The starting design is a nanobody that lays its long CDR3 loop across a helix of the target and the strand next to it. That target is a bacterial large polyvalent protein associated domain-containing protein, possibly just one domain of it. Every structure and binding outcome here comes from computer prediction, not from measurement.

Target sequence: MSADGKKKYKIRHAAQQVAQRVKEDYPQVKTEIDFETIEAGEDAYVWITVDTPDLIDDVRAAACNYAGDFWEAEDIFIVPRMR

Starting nanobody sequence: QVQLQESGGGLVQAGGSLRLSCAASGGTSGLSVMAWFRQAPGKAREFAAGIRLSDGSTDYEDSVKGRFTISRDNAKNTMYLQMNSLKPEDTAVYYCAARRYDPPRFLYNEDAWAYWGKGTQVTVSS

The predicted pose of the binder on its target:
């Protein structure tokens, strides 16, 4: 596997892990991983649908912290997106 | 958890100045970037100014550049926004935001920011 292929695999895994950890904390949310609409310097979006408005801030904070763990550990930039 | 509290908002005439403060407390040792966002009536909440805590580098939304200055007092865990030459278009609720990780560029999407204050109203009369 090429160096580019290893990076893409790690990015996909990181996005899946962020999404999974958010769903473990908040089983009611829905997530979608997006590699297509990202901007320069971003590796992936994790779109998070929260039907309970009271939880949006808590879910955002959890998602941001999980994404930050991958930035610190792996130099992979996963960006949560709330909807 | 990190708590952010804004102060310094109010009513001011066009051309005037205000200084906003954001006090951070509760587990602040991991914070890397702080910012001010603002939300005008009927509009989305938008990035106004940001400061990277490691080196003090800053960024500004174009419409406030040259008029607003973001700064931080590291000893007091307090961020400031000095707003000069205020215009009616600057009328908004101003929010303090913060996050733990330090990406290579400022993030303008509100969803990339983990911690938020409750906001302070700034009203600029003509």
């Amino acid at each position: 596997m090429s160096a580019d292929g290893k990076k893409k695999y790690k990015i996909r895994h990181a996005a899946q892990q962020v999404a999974q950890r958010v769903k473990e904390d908040y089983p009611q949310v829905k997530t979608e991983i997006d590699f297509e609409t990202i901007e320069a310097g971003e590796d992936a979006y994790v779109w998070i649908t929260v039907d309970t408005p009271d939880l949006i801030d808590d879910v955002r904070a959890a998602a941001c912290n999980y994404a930050g763990d991958f930035w610190e550990a792996e130099d992979i930039f996963i960006v949560p997106r709330m909807r | 958890q990190v708590q952010l509290q804004e102060s310094g908002g109010g009513l001011v005439q066009a051309g005037g100045s205000l200084r906003l403060s954001c006090a951070a407390s509760g587990g602040t040792s991991g914070l890397s970037v702080m910012a001010w966002f603002r939300q005008a009536p009927g509009k989305a909440r938008e990035f106004a100014a940001g400061i990277r805590l490691s080196d003090g580098s800053t960024d500004y939304e174009d419409s406030v550049k040259g008029r607003f200055t973001i700064s931080r007092d590291n000893a007091k865990n307090t961020m400031y926004l000095q707003m000069n030459s205020l215009k009616p278009e600057d009328t908004a609720v101003y929010y303090c935001a913060a996050r733990r990780y330090d990406p290579p560029r400022f993030l303008y999407n509100e969803d990339a920011w983990a911690y938020w204050g409750k906001g302070t109203q700034v009203t600029v009369s003509s």

Residues are numbered sequentially along each chain, not by an antibody scheme. The binder's Tyr101 lies against Gly68 and Trp71 on the target helix, Pro104 also meets Trp71, and Pro103 rests on the target's Phe77. The binder's Arg105 hydrogen-bonds to the backbone of Ala40, Asn109 leans on Arg81, and Ala114 sits against Ala61 and Cys64. The target's Arg60 forms a salt bridge with the binder's Asp111, but is also near a like charge, the framework's Arg45. Each candidate is built from, and compared with, the best design so far, which we call the template.

The first candidate, P104G, is about level with the template by the score. The binder's proline packs against the target's Trp71, whereas glycine makes no steady contact. That packing seems dispensable here, but giving it up gains nothing, and the proline stays.

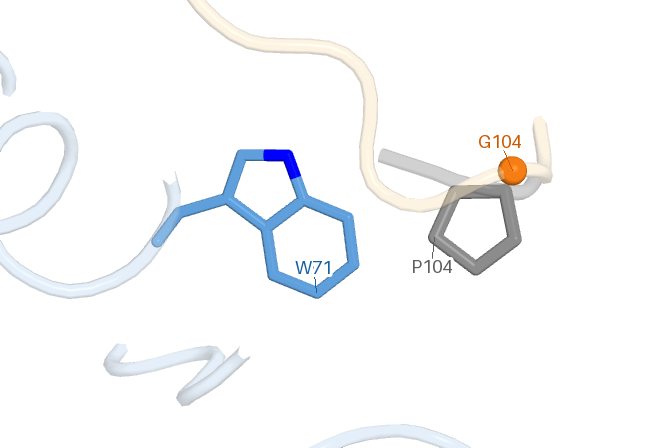
P104G beside the target's Trp71, with the old side chain in gray, the new one in orange and target residues in blue. Each close-up shows one of several predicted models, with close polar atoms joined by dashes; the text counts only contacts that most of the models share.

Y101L is inferior by the score. The binder's tyrosine lies over the target's Gly68 and Trp71, and with leucine the model cannot place the nanobody reliably. A glycine leaves an open patch on a helix, which a flat ring may cover better than a branched side chain.

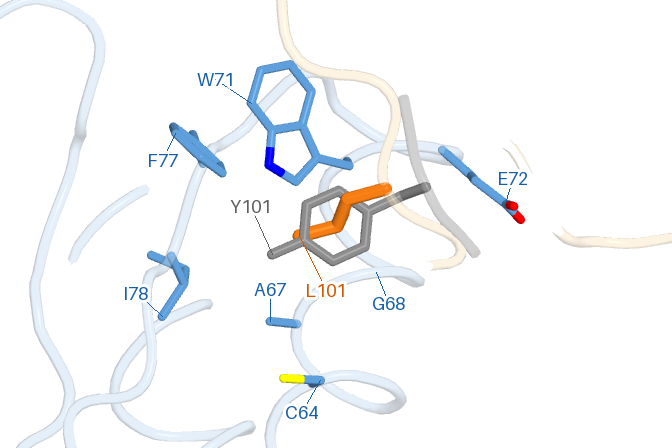
Y101L, with target residues including Gly68, Trp71 and Phe77.

With L107G, the candidate is superior by the score. Neither leucine nor glycine holds a steady contact with the target, so the contacts do not explain the gain. Glycine might let the loop bend more comfortably. L107G becomes part of the template.

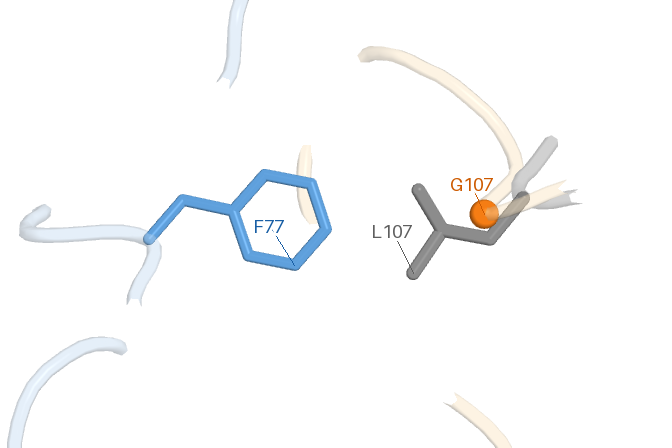
L107G and the target's Phe77.

A114F proves far inferior by the score. The binder's alanine fits against the target's Ala61 and Cys64, and with phenylalanine no dependable binding arrangement emerges. The likely reason is space: where a methyl group already reaches the helix, a whole ring has nowhere to go.

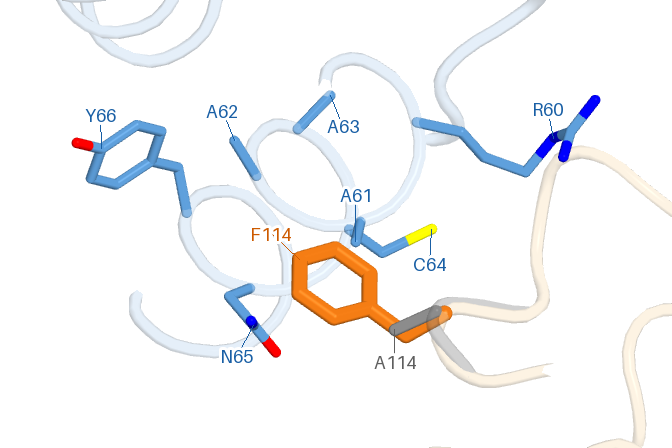
A114F laid onto the earlier design's pose, with the target's Arg60 through Tyr66.

Pairing R105I with A114V gives a candidate far inferior by the score. In the template, the binder's Arg105 only grazes the target's Ala40 and Phe77, while Ala114 sits snugly on the helix. After both replacements, the docking is uncertain. Crowding by valine would agree with the phenylalanine result, but the isoleucine could also be responsible.

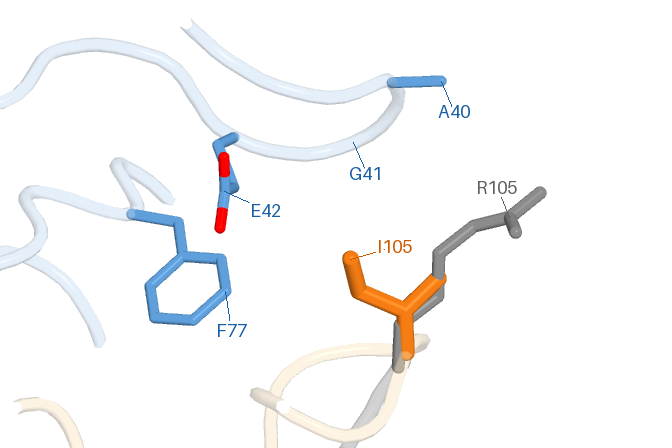
R105I, with the target's Ala40, Gly41, Glu42 and Phe77.

The combination of R100Y and W113V is also far inferior by the score. The binder's Arg100 brushes the target's Asn65 and Glu72, Trp113 brushes Arg60 and Cys64, and the candidate has no convincing placement. Such light contacts explain little. One or both residues may support the loop's shape, though this pair cannot tell us which.

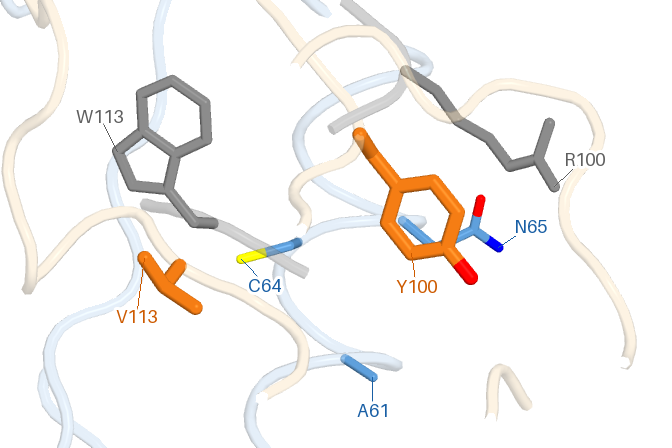
R100Y and W113V, with the target's Ala61, Cys64 and Asn65.

A112F comes out inferior by the score. The binder's alanine hardly reaches the target's Cys64 and Val79, while phenylalanine packs against Phe77 and Val79. The binder's Arg105 also gains a salt bridge to Glu42, but Asn109 loses its contact with Arg81. The ring may be displacing its neighbours, and added packing does not guarantee stronger predicted binding.

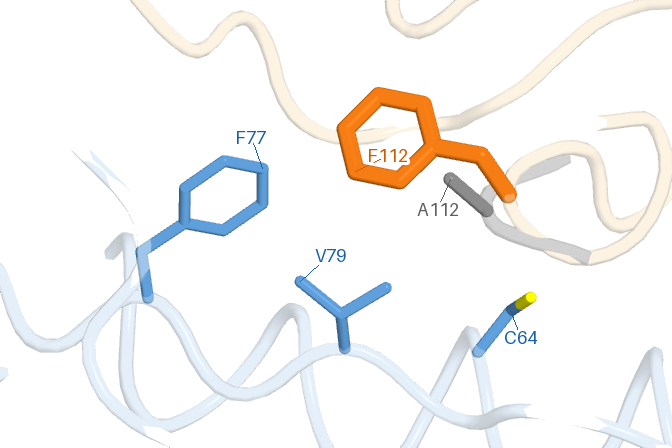
A112F, with the target's Cys64, Phe77 and Val79.

By the score, Y101N is inferior to the template. Asparagine still meets the target's Gly68 and Trp71, but no longer reaches Phe77, which tyrosine touches in this template. With both a greasy and a polar substitute falling short, the broad aromatic ring looks like the useful feature.

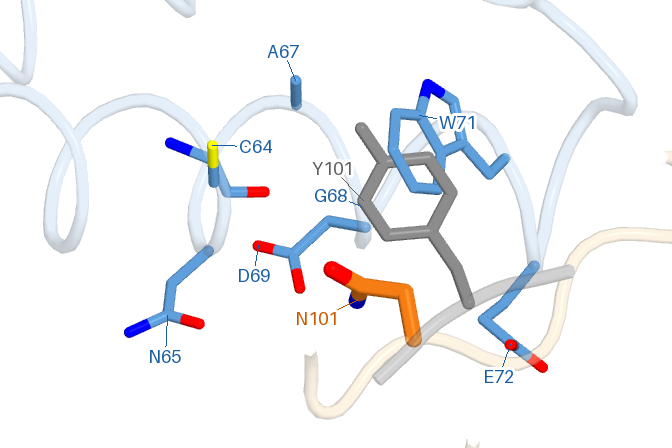
Y101N, with target residues including Gly68, Trp71 and Glu72.

Making D111N and A112P together yields a far inferior candidate by the score. The binder's Asp111 pairs with the target's Arg60, packs against Arg81 and Met82, and hydrogen-bonds to the Met82 backbone, while Ala112 makes only glancing contact. The model finds no trustworthy fit for the candidate. Asparagine removes the charge and proline constrains the backbone, and either could be the cause.

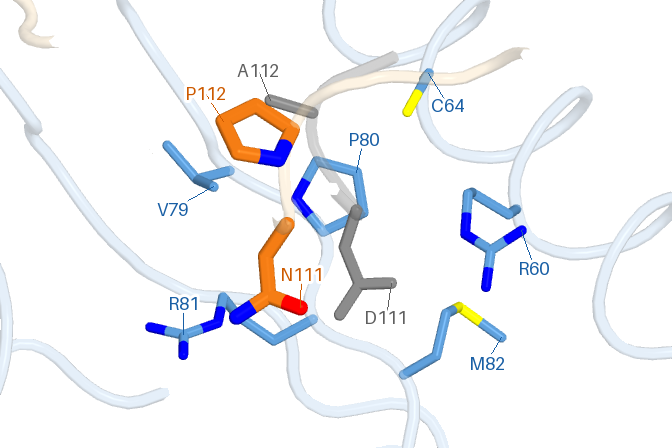
D111N and A112P, with the target's Arg60, Cys64 and Val79 through Met82.

P104A is inferior by the score. Like glycine at this binder position, alanine gives up the contact with the target's Trp71. Since glycine made little difference on the earlier template, that loss alone does not account for the result. Backbone preferences may matter, perhaps more so with Gly107 now nearby.

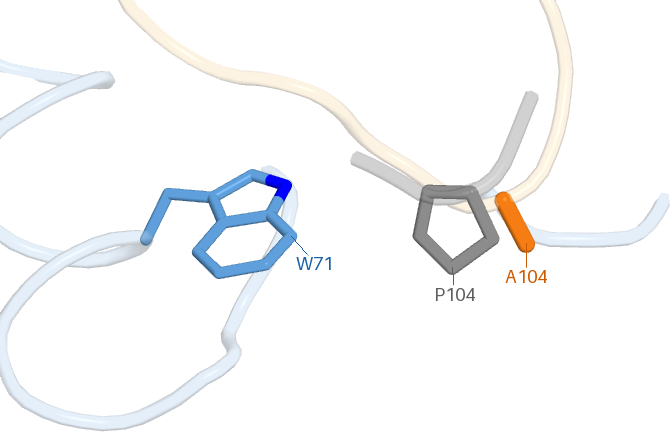
P104A beside the target's Trp71.

R105G leaves the score essentially unchanged. The binder's arginine skims the target's Ala40 and Phe77, and glycine skims only Phe77. The long side chain appears to contribute little in this pose. With no gain from removing it, the template keeps Arg105.

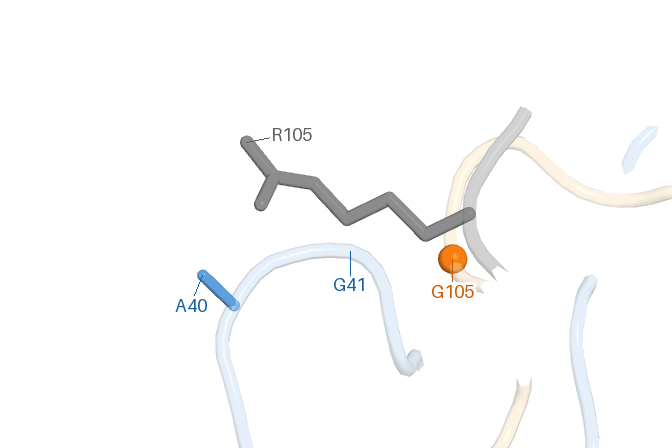
R105G, with the target's Ala40 and Gly41.

The D102I candidate is inferior by the score. The binder's aspartate scarcely touches the target's Trp71, whereas isoleucine forms a backbone hydrogen bond to Glu72. Next door, the binder's Tyr101 picks up Asn65 and Glu72 but lets go of Phe77. A branched, hydrophobic residue may suit this stretch of loop poorly, despite the new bond.

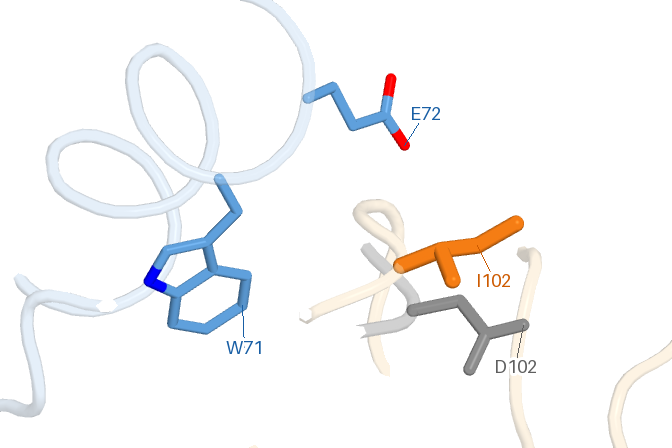
D102I, with the target's Trp71 and Glu72.

D111Y is superior by the score. The binder gives up its salt bridge to the target's Arg60 and its contacts with Met82. Tyrosine instead packs on Val79 and Arg81 and hydrogen-bonds to Arg81, a natural role for a ring with a polar tip on a partly hydrophobic, partly charged strand.

The nanobody also shifts. Its Arg105 forms a salt bridge with the target's Asp75, Asp102 makes a backbone hydrogen bond to Glu72, and Tyr101 reaches Cys64. The binder's Arg45 is no longer close to the like charge of Arg60, although Tyr101 and Pro103 both leave Phe77. The gain probably reflects this whole rearrangement, and D111Y is carried forward.

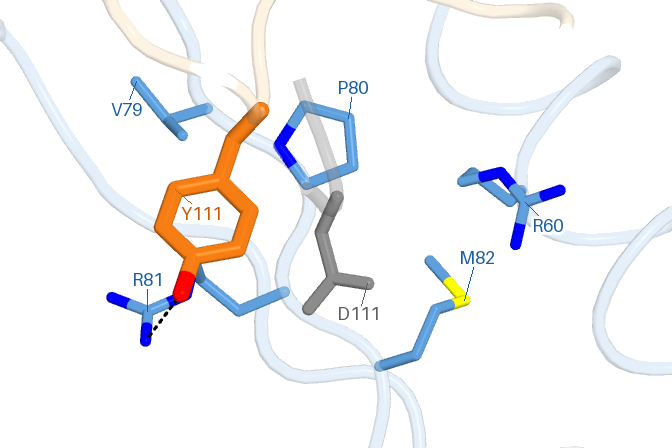
D111Y, with the target's Arg60 and Val79 through Met82.

On this template, D102V is far inferior by the score. The binder loses the backbone hydrogen bond to the target's Glu72, valine makes no steady contact, and Tyr101 slips off Cys64. Valine and isoleucine both branch close to the backbone and both lack aspartate's charge, so either feature could explain why they fare poorly here.

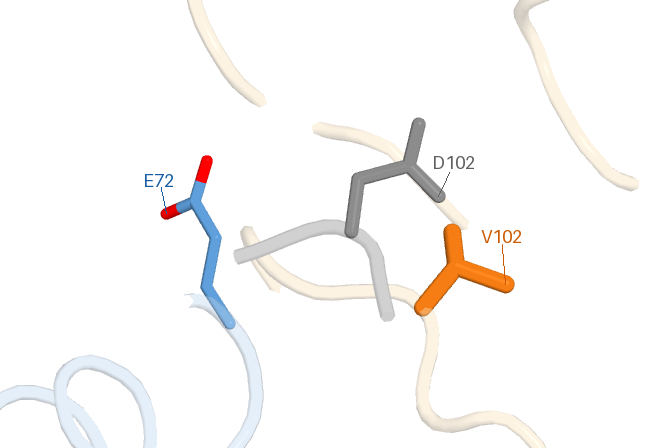
D102V beside the target's Glu72.

W113Y turns out far inferior by the score. The binder's tryptophan has only faint contact with the target's Arg60 and Cys64, yet with tyrosine the complex cannot be modelled with confidence. The contacts offer no explanation. The larger ring may help to brace CDR3 in this template.

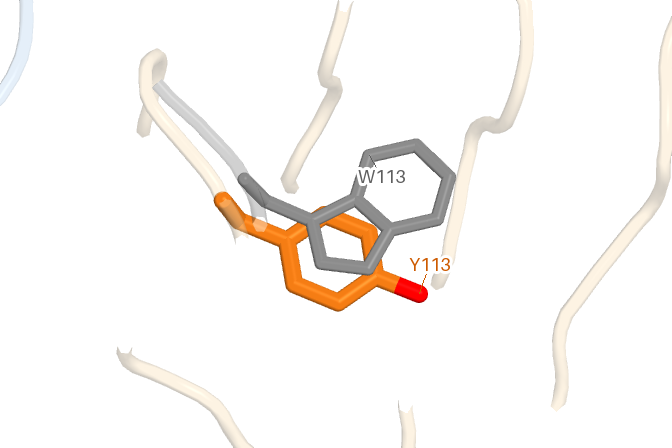
W113Y, with no target residue close enough to be drawn.

Combining D102V and W113Y is likewise far inferior by the score. The template's bond from Asp102 to the target's Glu72, and the light touch of its Trp113, give way to an uncertain docking. Each replacement is damaging alone, and neither makes up for the other.

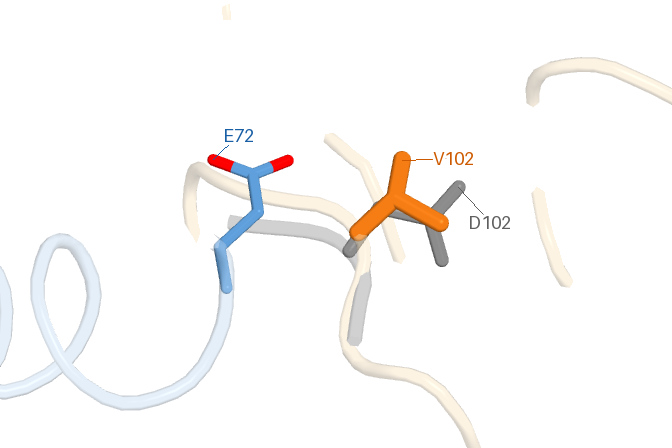
D102V laid onto the earlier design's pose, with the target's Glu72.

F106G together with W113Y is far superior by the score. Neither binder position does much directly: Phe106 grazes the target's Trp71 and Gly106 grazes Phe77, while Tyr113 is as lightly engaged as the tryptophan. Elsewhere, the binder's Pro103 regains Phe77 and Pro104 packs against Asp75. In exchange, Tyr101 leaves Cys64, Ala112 loses contact with Phe77, and Asp102 comes near the like charge of Glu72.

Because W113Y alone does badly, adding F106G is what reverses the outcome. Glycine at 106 is not tested alone, however, so we cannot say whether the tyrosine helps or is merely tolerated. Perhaps removing the phenyl ring lets the loop's prolines settle onto the target. Both replacements enter the template.

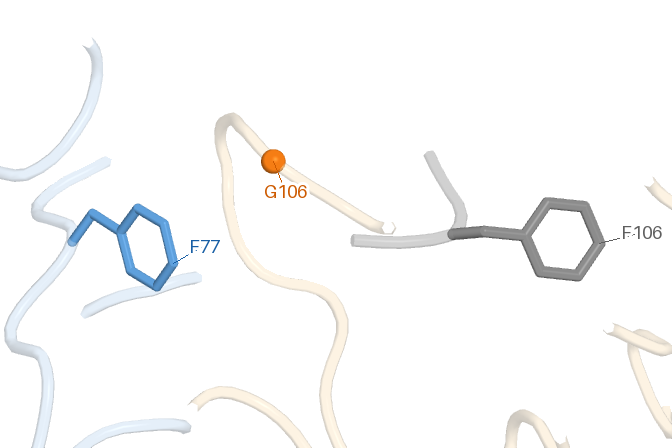
F106G and the target's Phe77, with the old binder laid onto the new pose.

R100K with Y111D is far inferior by the score. Lysine loses the binder's slight contact with the target's Asn65 and Glu72. Aspartate recovers its original bonds to Arg60 and Met82, and the pose shifts, bringing the binder's Arg45 near Arg60 again. The binder's Tyr101 trades Asn65 and Glu72 for Phe77, Asn109 returns to Arg81, and Asp102 loses its backbone bond. This resembles a return to the earlier pose, although the lysine may share responsibility for the drop.

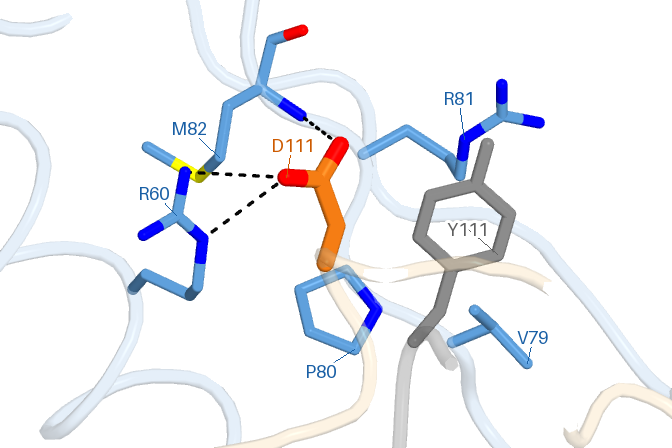
Y111D, with the target's Arg60 and Val79 through Met82.

Y111W, too, is far inferior by the score. Tryptophan keeps the packing on the target's Val79 but loses both the packing and the hydrogen bond with Arg81. The binder's Asn109 also comes away from Phe77, and its Trp116 from Arg60. Being aromatic seems insufficient at this position, where tyrosine's size and hydroxyl group probably both count.

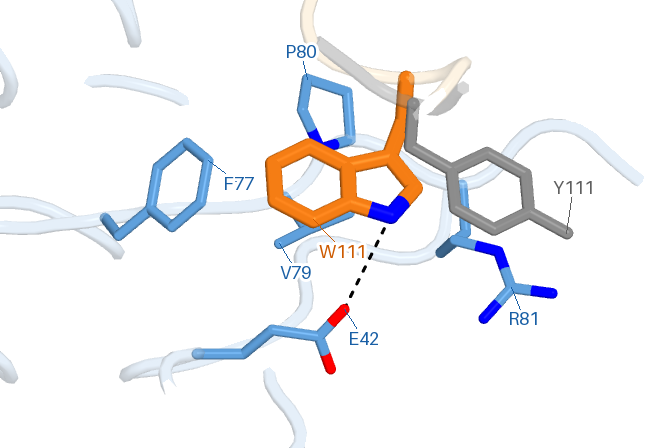
Y111W, with the target's Glu42, Phe77 and Val79 through Arg81.

The best design overall carries F106G, L107G, D111Y and W113Y. It is far superior to the starting nanobody by the score, and its interface is predicted with confidence.

Final nanobody sequence: QVQLQESGGGLVQAGGSLRLSCAASGGTSGLSVMAWFRQAPGKAREFAAGIRLSDGSTDYEDSVKGRFTISRDNAKNTMYLQMNSLKPEDTAVYYCAARRYDPPRGGYNEYAYAYWGKGTQVTVSS

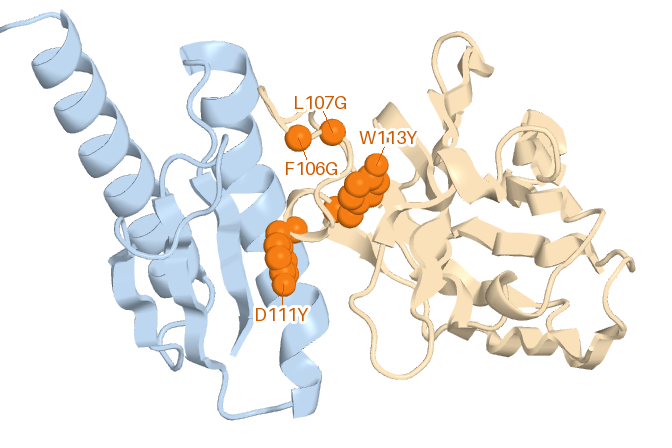
The final complex, with the target in pale blue, the binder in pale orange and the side chains that differ from the start as orange spheres.

For this target, the predictions favor a binder that covers the helix and the neighbouring strand with well-fitted rings. Tyrosine at binder position 101 spans the target's Asn65, Gly68, Trp71 and Glu72, while prolines at 103 and 104 lie against Trp71 and Phe77. Tyrosine at 111 engages Val79 and Arg81, and is preferred over both aspartate and tryptophan. Small alanines suit position 112, against Trp71, and position 114, against Ala61 and Cys64, with the binder's Tyr115 and Trp116 extending the contact to Asn65 and Arg60.

Polar contacts line the edge of the modelled interface. The binder's Asp102 makes a backbone bond to Glu72, Asn109 bonds to Glu42, and Arg105 pairs with Asp43 and Asp75, although that arginine was dispensable in the earlier pose. The predictions also favor glycine at 107, and glycine at 106 alongside tyrosine at 113, probably for the loop shape they allow. They argue against bulk at 112 or 114, leucine or asparagine at 101, branched hydrophobic residues at 102, alanine at 104, and tyrosine at 113 while Phe106 remains.